# Editing a nanobody against a Streptomyces ArsR regulator

A tryptophan, the bulkiest of the amino acids, sits beside a glutamate in one helix of our target, an ArsR family transcriptional regulator from Streptomyces.

The target: MKTQEQDWDAEAAERAVAVLKAVSDPSRYRLLWELSHGEMPVGALAETLGAHLAATSQHLAKLRAAGLVSSRREGTRVFYRTAGTHIRGLLEEVALVADHPGDPPPPTPPTP

The starting nanobody: QVQLVESGGGLVQAGASLRLSCAASGSISDNGLGYMGWYRQAPGKQRELVAAITLSAGSTNYADSVKGRFTISRDRAKNMVYLQMNSLKPEDTAVYYCNFKEFSDDKTYDSWGQGTQVTVSS

The two are predicted to dock like this:
Amino acid sequence: MKTQEQDWDAEAAERAVAVLKAVSDPSRYRLLWELSHGEMPVGALAETLGAHLAATSQHLAKLRAAGLVSSRREGTRVFYRTAGTHIRGLLEEVALVADHPGDPPPPTPPTP
Amino acid sequence: QVQLVESGGGLVQAGASLRLSCAASGSISDNGLGYMGWYRQAPGKQRELVAAITLSAGSTNYADSVKGRFTISRDRAKNMVYLQMNSLKPEDTAVYYCNFKEFSDDKTYDSWGQGTQVTVSS
């Protein structure tokens, strides 16, 4: 056996980073937010984003690949839901952090 | 909307303890996302977060200046949030506000109490 104690778990870090990358987009954050209130069909999610169905489906596919949402088919409609109970806690922690930043950061120029 | 009423403030000597209570009433979602918290504002200073507890996960967060001295807790059945303040210092003197922030639909609901005065004398 290797050493008994390791402080860093690179595989766990990669899984965590994949989750963070999936939620770091405004549209995907919005989609998770909406789905935290209940299951929704992809058409309704597209209307909420003000986006085309194809673009919305691509966002949902990225969230599904990260394990954040799951889907089911009912006839010709596809419904999405959050994949587990921890998603609501993640959104709450992000909101709390965003609302209470530490020391003010240096100004960053706006992106065109 | 949610109405918040704080209680438990007062004048105490340094080193004493106080327990603040916040009663929440009104339209409270059983499965809403958000947090409840305590903020404080001393004269001439900006309002700052003291402690928060998340509604769904129950995670707690504290300002560095109060870690180890203050404890936030929640009674979900009574819709109460508490702030146990131990080892009080004069710099803890402020008006303490209860806050309830809930993210529902495409909106953020942000409710505040009227505040309760805490004064810590040396």
């Amino acid at each position: 056996m290797k050493t008994q104690e390791q402080d860093w778990d690179a595989e766990a870090a990669e899984r965590a980073v994949a989750v963070l990358k999936a939620v770091s987009d405004p549209s995907r954050y919005r989609l998770l937010w909406e789905l935290s209130h209940g299951e929704m069909p992809v058409g309704a999610l597209a209307e909420t984003l003000g986006a085309h169905l194809a673009a919305t489906s691509q966002h949902l596919a990225k969230l599904r690949a990260a394990g954040l949402v799951s889907s089911r088919r009912e006839g010709t409609r596809v419904f999405y839901r959050t994949a587990g109970t921890h998603i609501r806690g993640l959104l709450e922690e992000v909101a709390l952090v965003a609302d209470h930043p530490g020391d003010p950061p240096p100004p960053t120029p706006p992106t065109p | 909307q949610v109405q918040l009423v704080e209680s438990g403030g007062g004048l105490v000597q340094a080193g004493a303890s106080l327990r603040l209570s916040c009663a929440a009433s009104g339209s409270i979602s059983d499965n809403g996302l958000g947090y409840m918290g305590w903020y404080r504002q001393a004269p001439g200073k900006q309002r700052e977060l003291v402690a928060a507890i998340t509604l769904s996960a129950g995670s707690t967060n504290y300002a560095d200046s109060v870690k180890g001295r203050f404890t936030i807790s929640r009674d979900r059945a009574k819709n109460m949030v508490y702030l146990q303040m131990n080892s009080l210092k004069p710099e803890d003197t402020a008006v303490y506000y209860c806050n309830f922030k809930e993210f529902s639909d495409d909106k953020t609901y942000d409710s505040w109490g009227q505040g309760t005065q805490v004064t810590v004398s040396s």

Residues are numbered sequentially along each chain, without an antibody numbering scheme. Every structure and binding outcome here was computed, not measured. Each mutant was built on the best design so far and compared with it, beginning with a nanobody that the model could not place reliably on the target.

## Y35L and F103Y

Consider Y35L in CDR1 with F103Y in CDR3: predicted affinity fell. One edit removed an aromatic ring and the other added a hydroxyl, but neither parent nor mutant had a dependable pose to explain the drop.

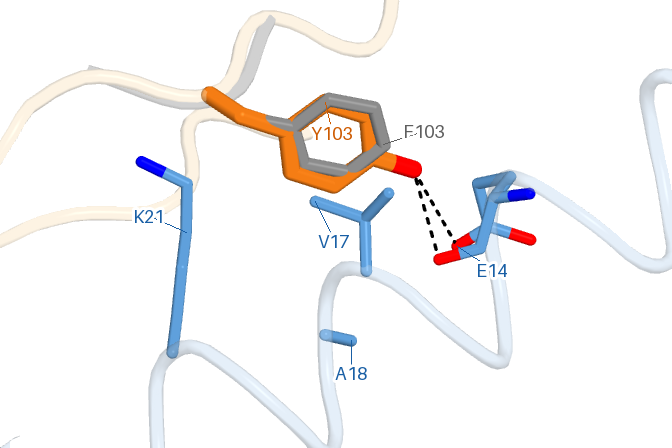
F103Y near target E14, V17, A18 and K21, with the old binder laid onto the new pose, the old side chain gray, the new one orange and target residues blue. The close-ups each come from a single predicted structure, whose polar contacts are dashed; a bond that most other predictions lack is treated as absent in the text.

## G34S

For G34S in CDR1, the computed verdict was unfavorable. Serine restricts a backbone that glycine leaves flexible, though with the placement still uncertain, that explanation was only a guess.

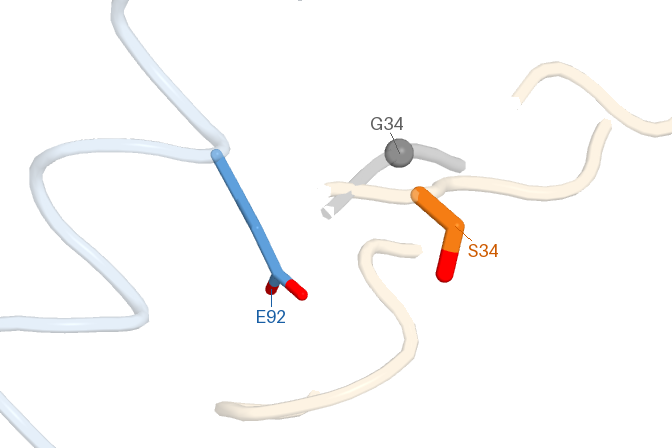
G34S near target E92, with the old binder laid onto the new pose.

## F103S

According to the model, F103S likely had no effect on binding. The small serine did settle against target W33, giving an identifiable contact, but the starting design stayed in place.

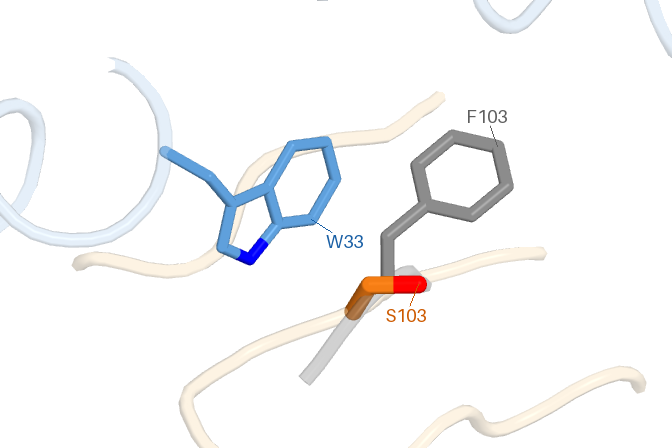
F103S near target W33, with the old binder laid onto the new pose.

## G34N and T54R

Pairing G34N with T54R in CDR2 lowered the predicted affinity. Both edits added polar bulk, and the binding mode remained too uncertain to blame either.

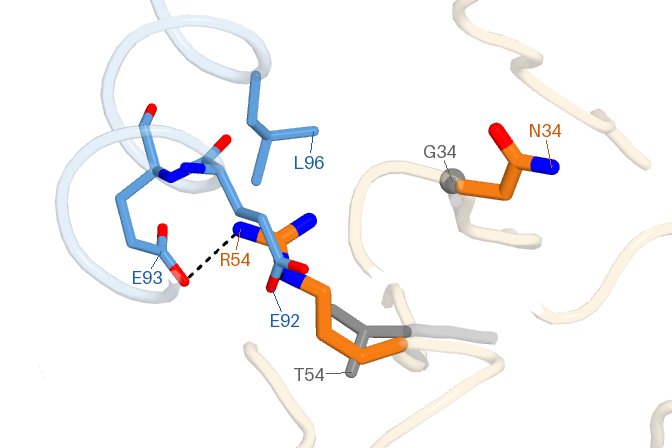
T54R and G34N near target E92, E93 and L96, with the old binder laid onto the new pose.

## L33D

The modelled result for L33D was unfavorable. A hydrophobic CDR1 side chain became a charged one, with no trustworthy contacts on either side of the comparison.

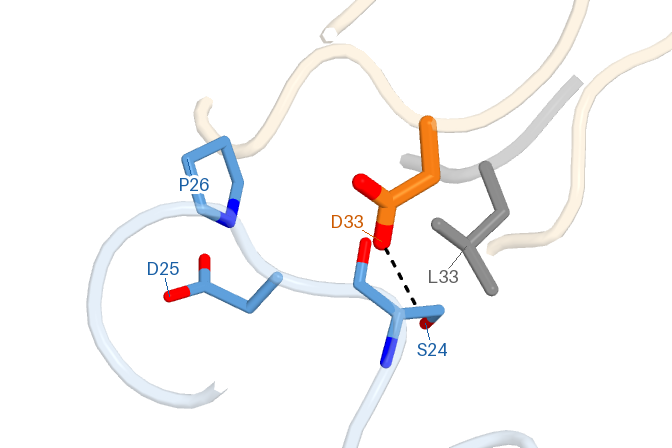
L33D near target S24, D25 and P26, with the old binder laid onto the new pose.

## S56E

The model suggested that S56E diminished binding. This longer, acidic side chain in CDR2 left the pose unresolved, so the cause was unclear.

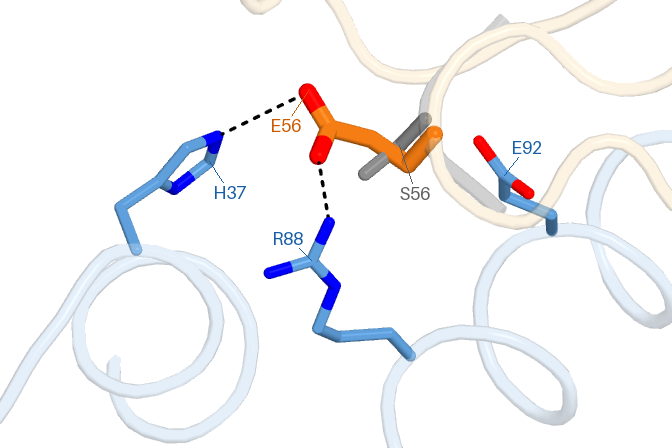
S56E near target H37, R88 and E92, with the old binder laid onto the new pose.

## N61H and S104T

With N61H in CDR2 and S104T in CDR3, predicted affinity rose. The nanobody now had a defined pose, in which H61 hydrogen-bonded to target E93 and packed against target L96. Histidine offers both a polar nitrogen and a flat ring, which plausibly suited those neighbors. T104 only grazed target H37, though this mutant could not separate the edits. Both were carried forward.

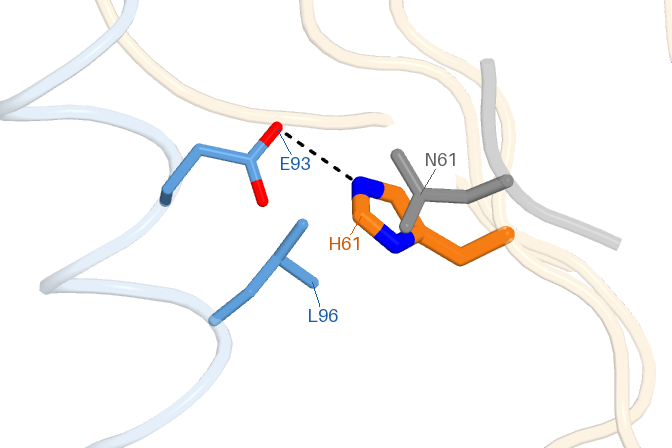
N61H beside target E93 and L96.

## S56R and F103Y

For S56R with F103Y, the computed verdict was strongly unfavorable. Binder S56 had packed and hydrogen-bonded against target R88, while its backbone bonded to target E92. Binder F103 had rested on target W33 and A95. The mutant lost its reliable pose. An arginine beside R88 could bring crowding and repulsion, but the tyrosine may also have contributed.

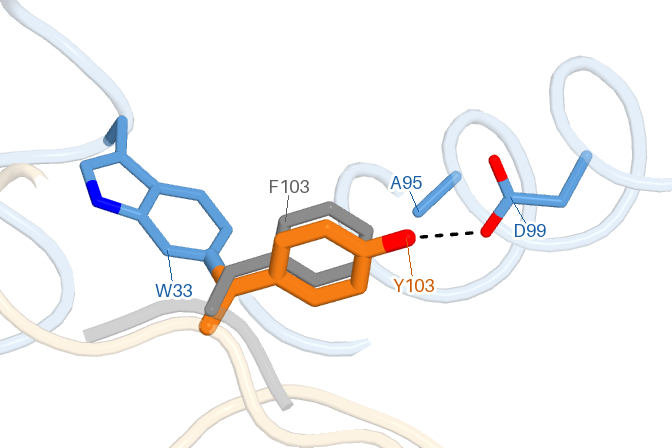
F103Y beside target W33, A95 and D99.

## H61V

By the model's account, H61V likely weakened binding. Valine could not replace the hydrogen bond to target E93, and the pose became uncertain. With T104 still present, this pointed to histidine as an important part of the earlier gain.

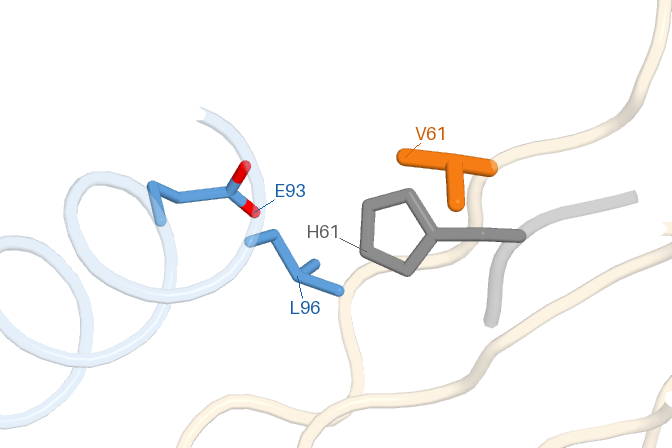
H61V beside target E93 and L96.

## L33Y and T54V

Take L33Y with T54V: predicted affinity dropped. Binder L33 had nestled among target W33, H37, R88, L91 and E92, and binder T54 had hydrogen-bonded to E92. Tyrosine may have been too large, and valine lacks threonine's hydroxyl. Either could explain why the mutant had no convincing placement.

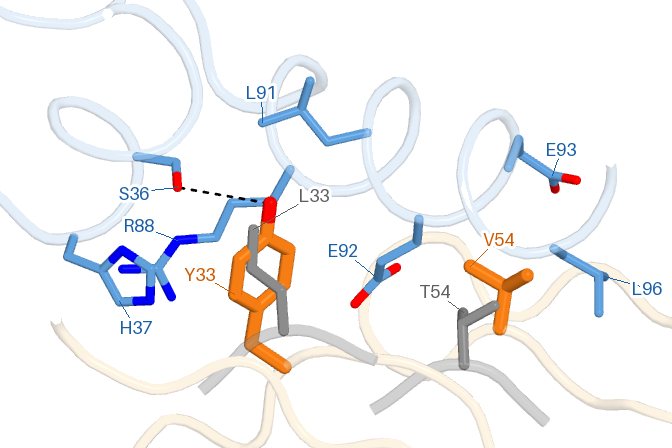
L33Y and T54V among target S36, H37, R88, L91, E92, E93 and L96.

## Y35S and F103G

The prediction for Y35S with F103G was much worse. Binder Y35 had lain against target L96 and H100 and hydrogen-bonded to D99, while binder F103 covered target W33 and A95. Removing both rings left no secure pose. Lost packing was a likely reason, although glycine may also have loosened CDR3.

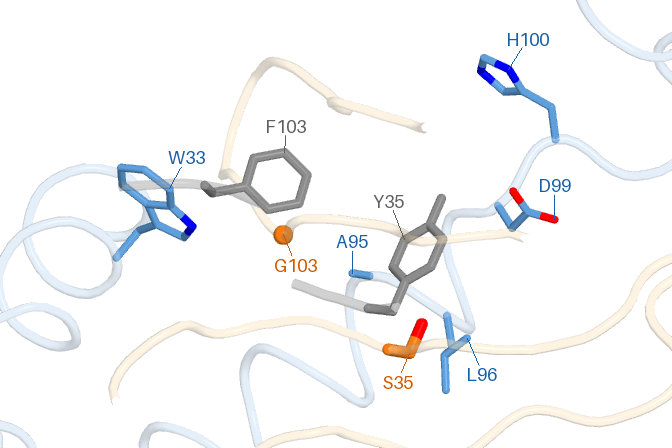
Y35S and F103G near target W33, A95, L96, D99 and H100.

## S59Y and F103P

The model indicated that S59Y with F103P sharply diminished binding. Binder S59 in CDR2 had only brushed target E93, and the mutant could not be placed with confidence. Tyrosine added bulk there, while proline may have distorted CDR3 beside target W33.

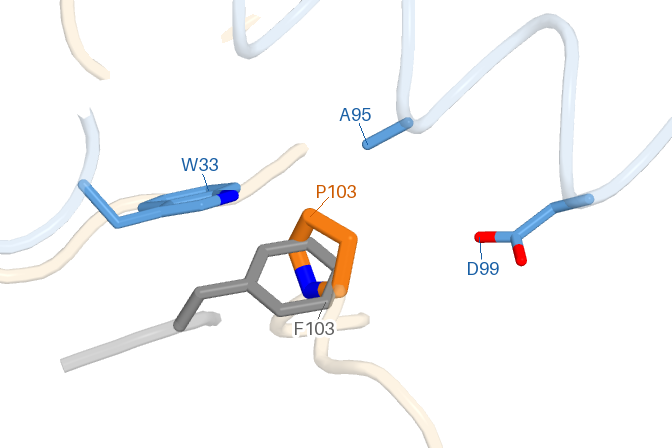
F103P near target W33, A95 and D99, with the mutant laid onto the earlier design's pose.

## D105R

Reversing a CDR3 charge with D105R raised the predicted affinity. The aspartate had made only glancing contact with target R30, E34 and H37. Arginine formed a salt bridge with E34, hydrogen-bonded to the backbones of E34 and G38, and packed along E34, H37 and M40. Its reach and positive charge apparently suited this acidic helix end.

Elsewhere, binder Y39 gained packing on target H100, while binder R47 and W112 lost touch with target P109 and P110. The edit was kept.

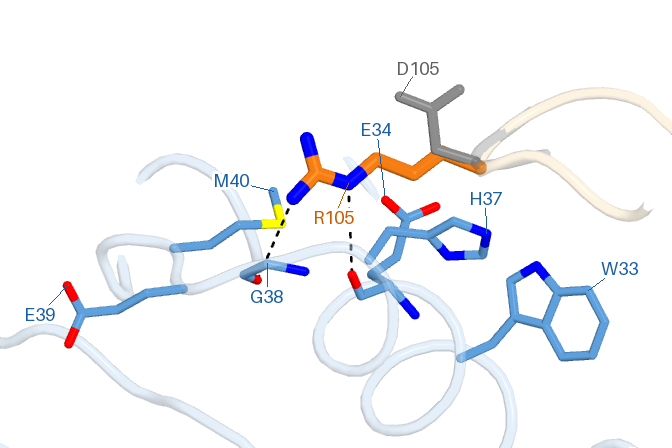
D105R among target W33, E34, H37, G38, E39 and M40.

## S59A

For S59A, the computed verdict was neutral. Alanine skimmed target E93 just as serine had, suggesting that the hydroxyl contributed little. The best design so far was unchanged.

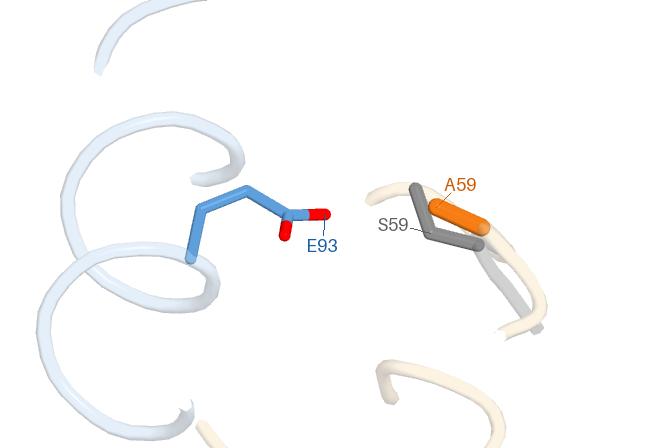
S59A beside target E93.

## S59A and F103S

In the model, S59A together with F103S likely enhanced binding. A59 still hardly met target E93. S103 kept the packing on target W33 and the backbone hydrogen bond to H37, but gave up A95. Binder T104 also lost a backbone bond to target W33, and binder R105 its packing on target E34.

These losses did not explain the gain. Since S59A alone had been neutral on the same parent, F103S or the combination seemed responsible. Both edits were carried forward.

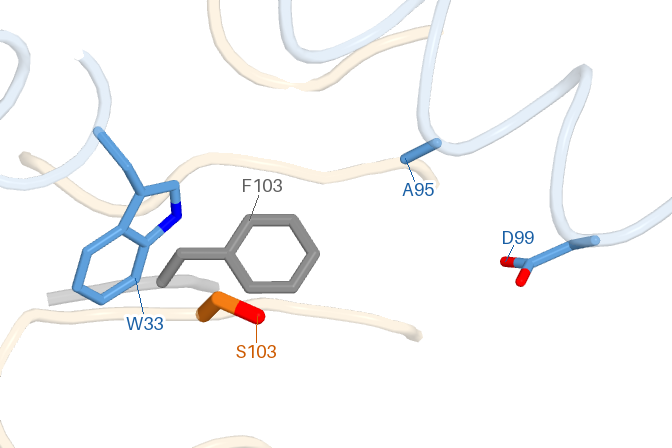
F103S beside target W33, A95 and D99.

## T104S and Y109E

Next came T104S and Y109E in CDR3, and predicted affinity increased. The restored serine touched target W33 and H37 as lightly as threonine had, and binder position 109 made no lasting target contact before or after. Binder R105 lost a hydrogen bond to the backbone of target H37. The contacts offered no reason for the improvement, but the pair became part of the best design so far.

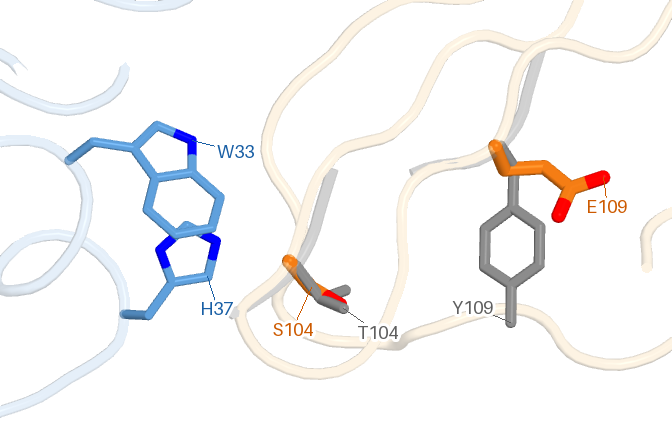
T104S beside target W33 and H37.

## T54I and S103I

The modelled outcome for T54I with S103I was strongly unfavorable, and the pose was no longer dependable. Isoleucine at binder position 54 removed the hydroxyl that bonded to target E92, as valine had earlier. At 103 it put a branched side chain next to target W33. Neither edit was tested alone.

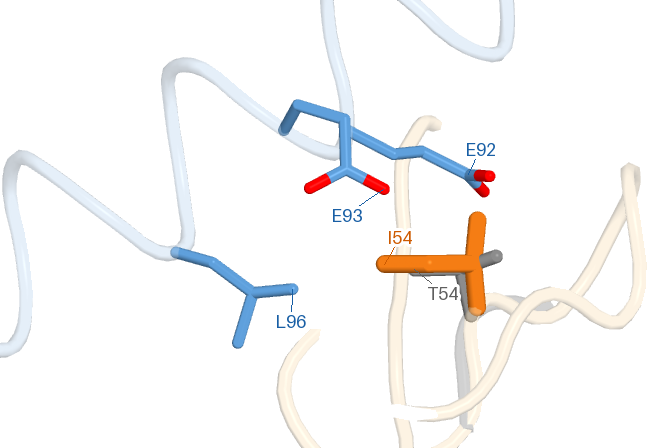
T54I near target E92, E93 and L96, with the mutant laid onto the earlier design's pose.

## G32N and Y35K

The model suggested that G32N with Y35K greatly diminished binding. Binder G32 had made a backbone hydrogen bond to target R88, and binder Y35 had packed across target L96, D99 and H100 while bonding to D99. No clear pose survived. Lysine could in principle pair with D99 but offers no ring, and asparagine may have strained CDR1.

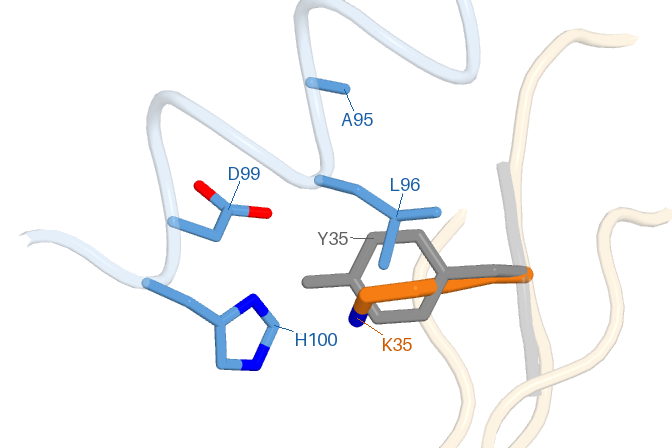
Y35K near target A95, L96, D99 and H100, with the mutant laid onto the earlier design's pose.

## What this target wants

The best design overall came from the T104S and Y109E mutant. It differed from the start by S59A, N61H, F103S, D105R and Y109E, with a confidently modelled interface and far better predicted binding.

Its sequence: QVQLVESGGGLVQAGASLRLSCAASGSISDNGLGYMGWYRQAPGKQRELVAAITLSAGATHYADSVKGRFTISRDRAKNMVYLQMNSLKPEDTAVYYCNFKESSRDKTEDSWGQGTQVTVSS

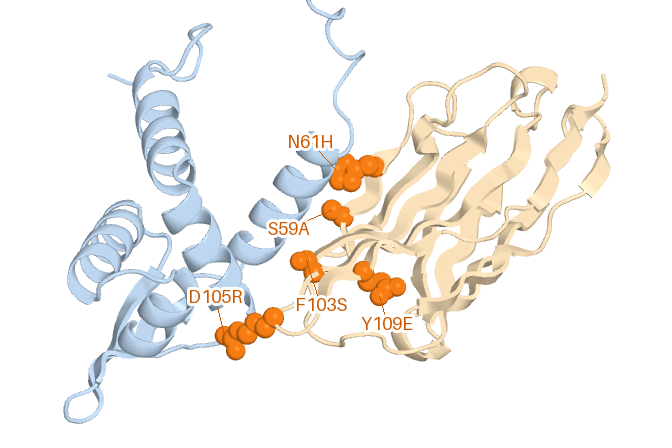
The final complex, with the target pale blue, the binder pale orange and side chains that differ from the start as orange spheres.

The predictions favor a binder that spans two stretches of the target, W33 to M40 and R88 to H100. The clearest evidence supports a long, positive side chain at binder position 105, facing target E34, and a histidine at 61, bonding to target E93 while packing on L96. At 103, serine was enough to pack against target W33.

Target E92 took hydrogen bonds from binder T54 and the backbones of G34, L55, S56 and A57, while target R88 bonded to binder N31, G32 and S56. The predictions favor keeping these glycines and small polar residues, with leucine at 33 for hydrophobic packing. Farther along, target D99 paired with binder Y35 and K101, and target H100 lay against binder Y35, Y39 and L49.

The predictions argue against an acid at binder position 105, valine at 61, aspartate at 33, serine at 34 and glutamate at 56, though the last three were tried only before a pose emerged. Replacing the ring at 35, removing the hydroxyl at 54, or putting tyrosine, glycine, proline or isoleucine at 103 also fared poorly, but always alongside another edit, so those warnings are less certain.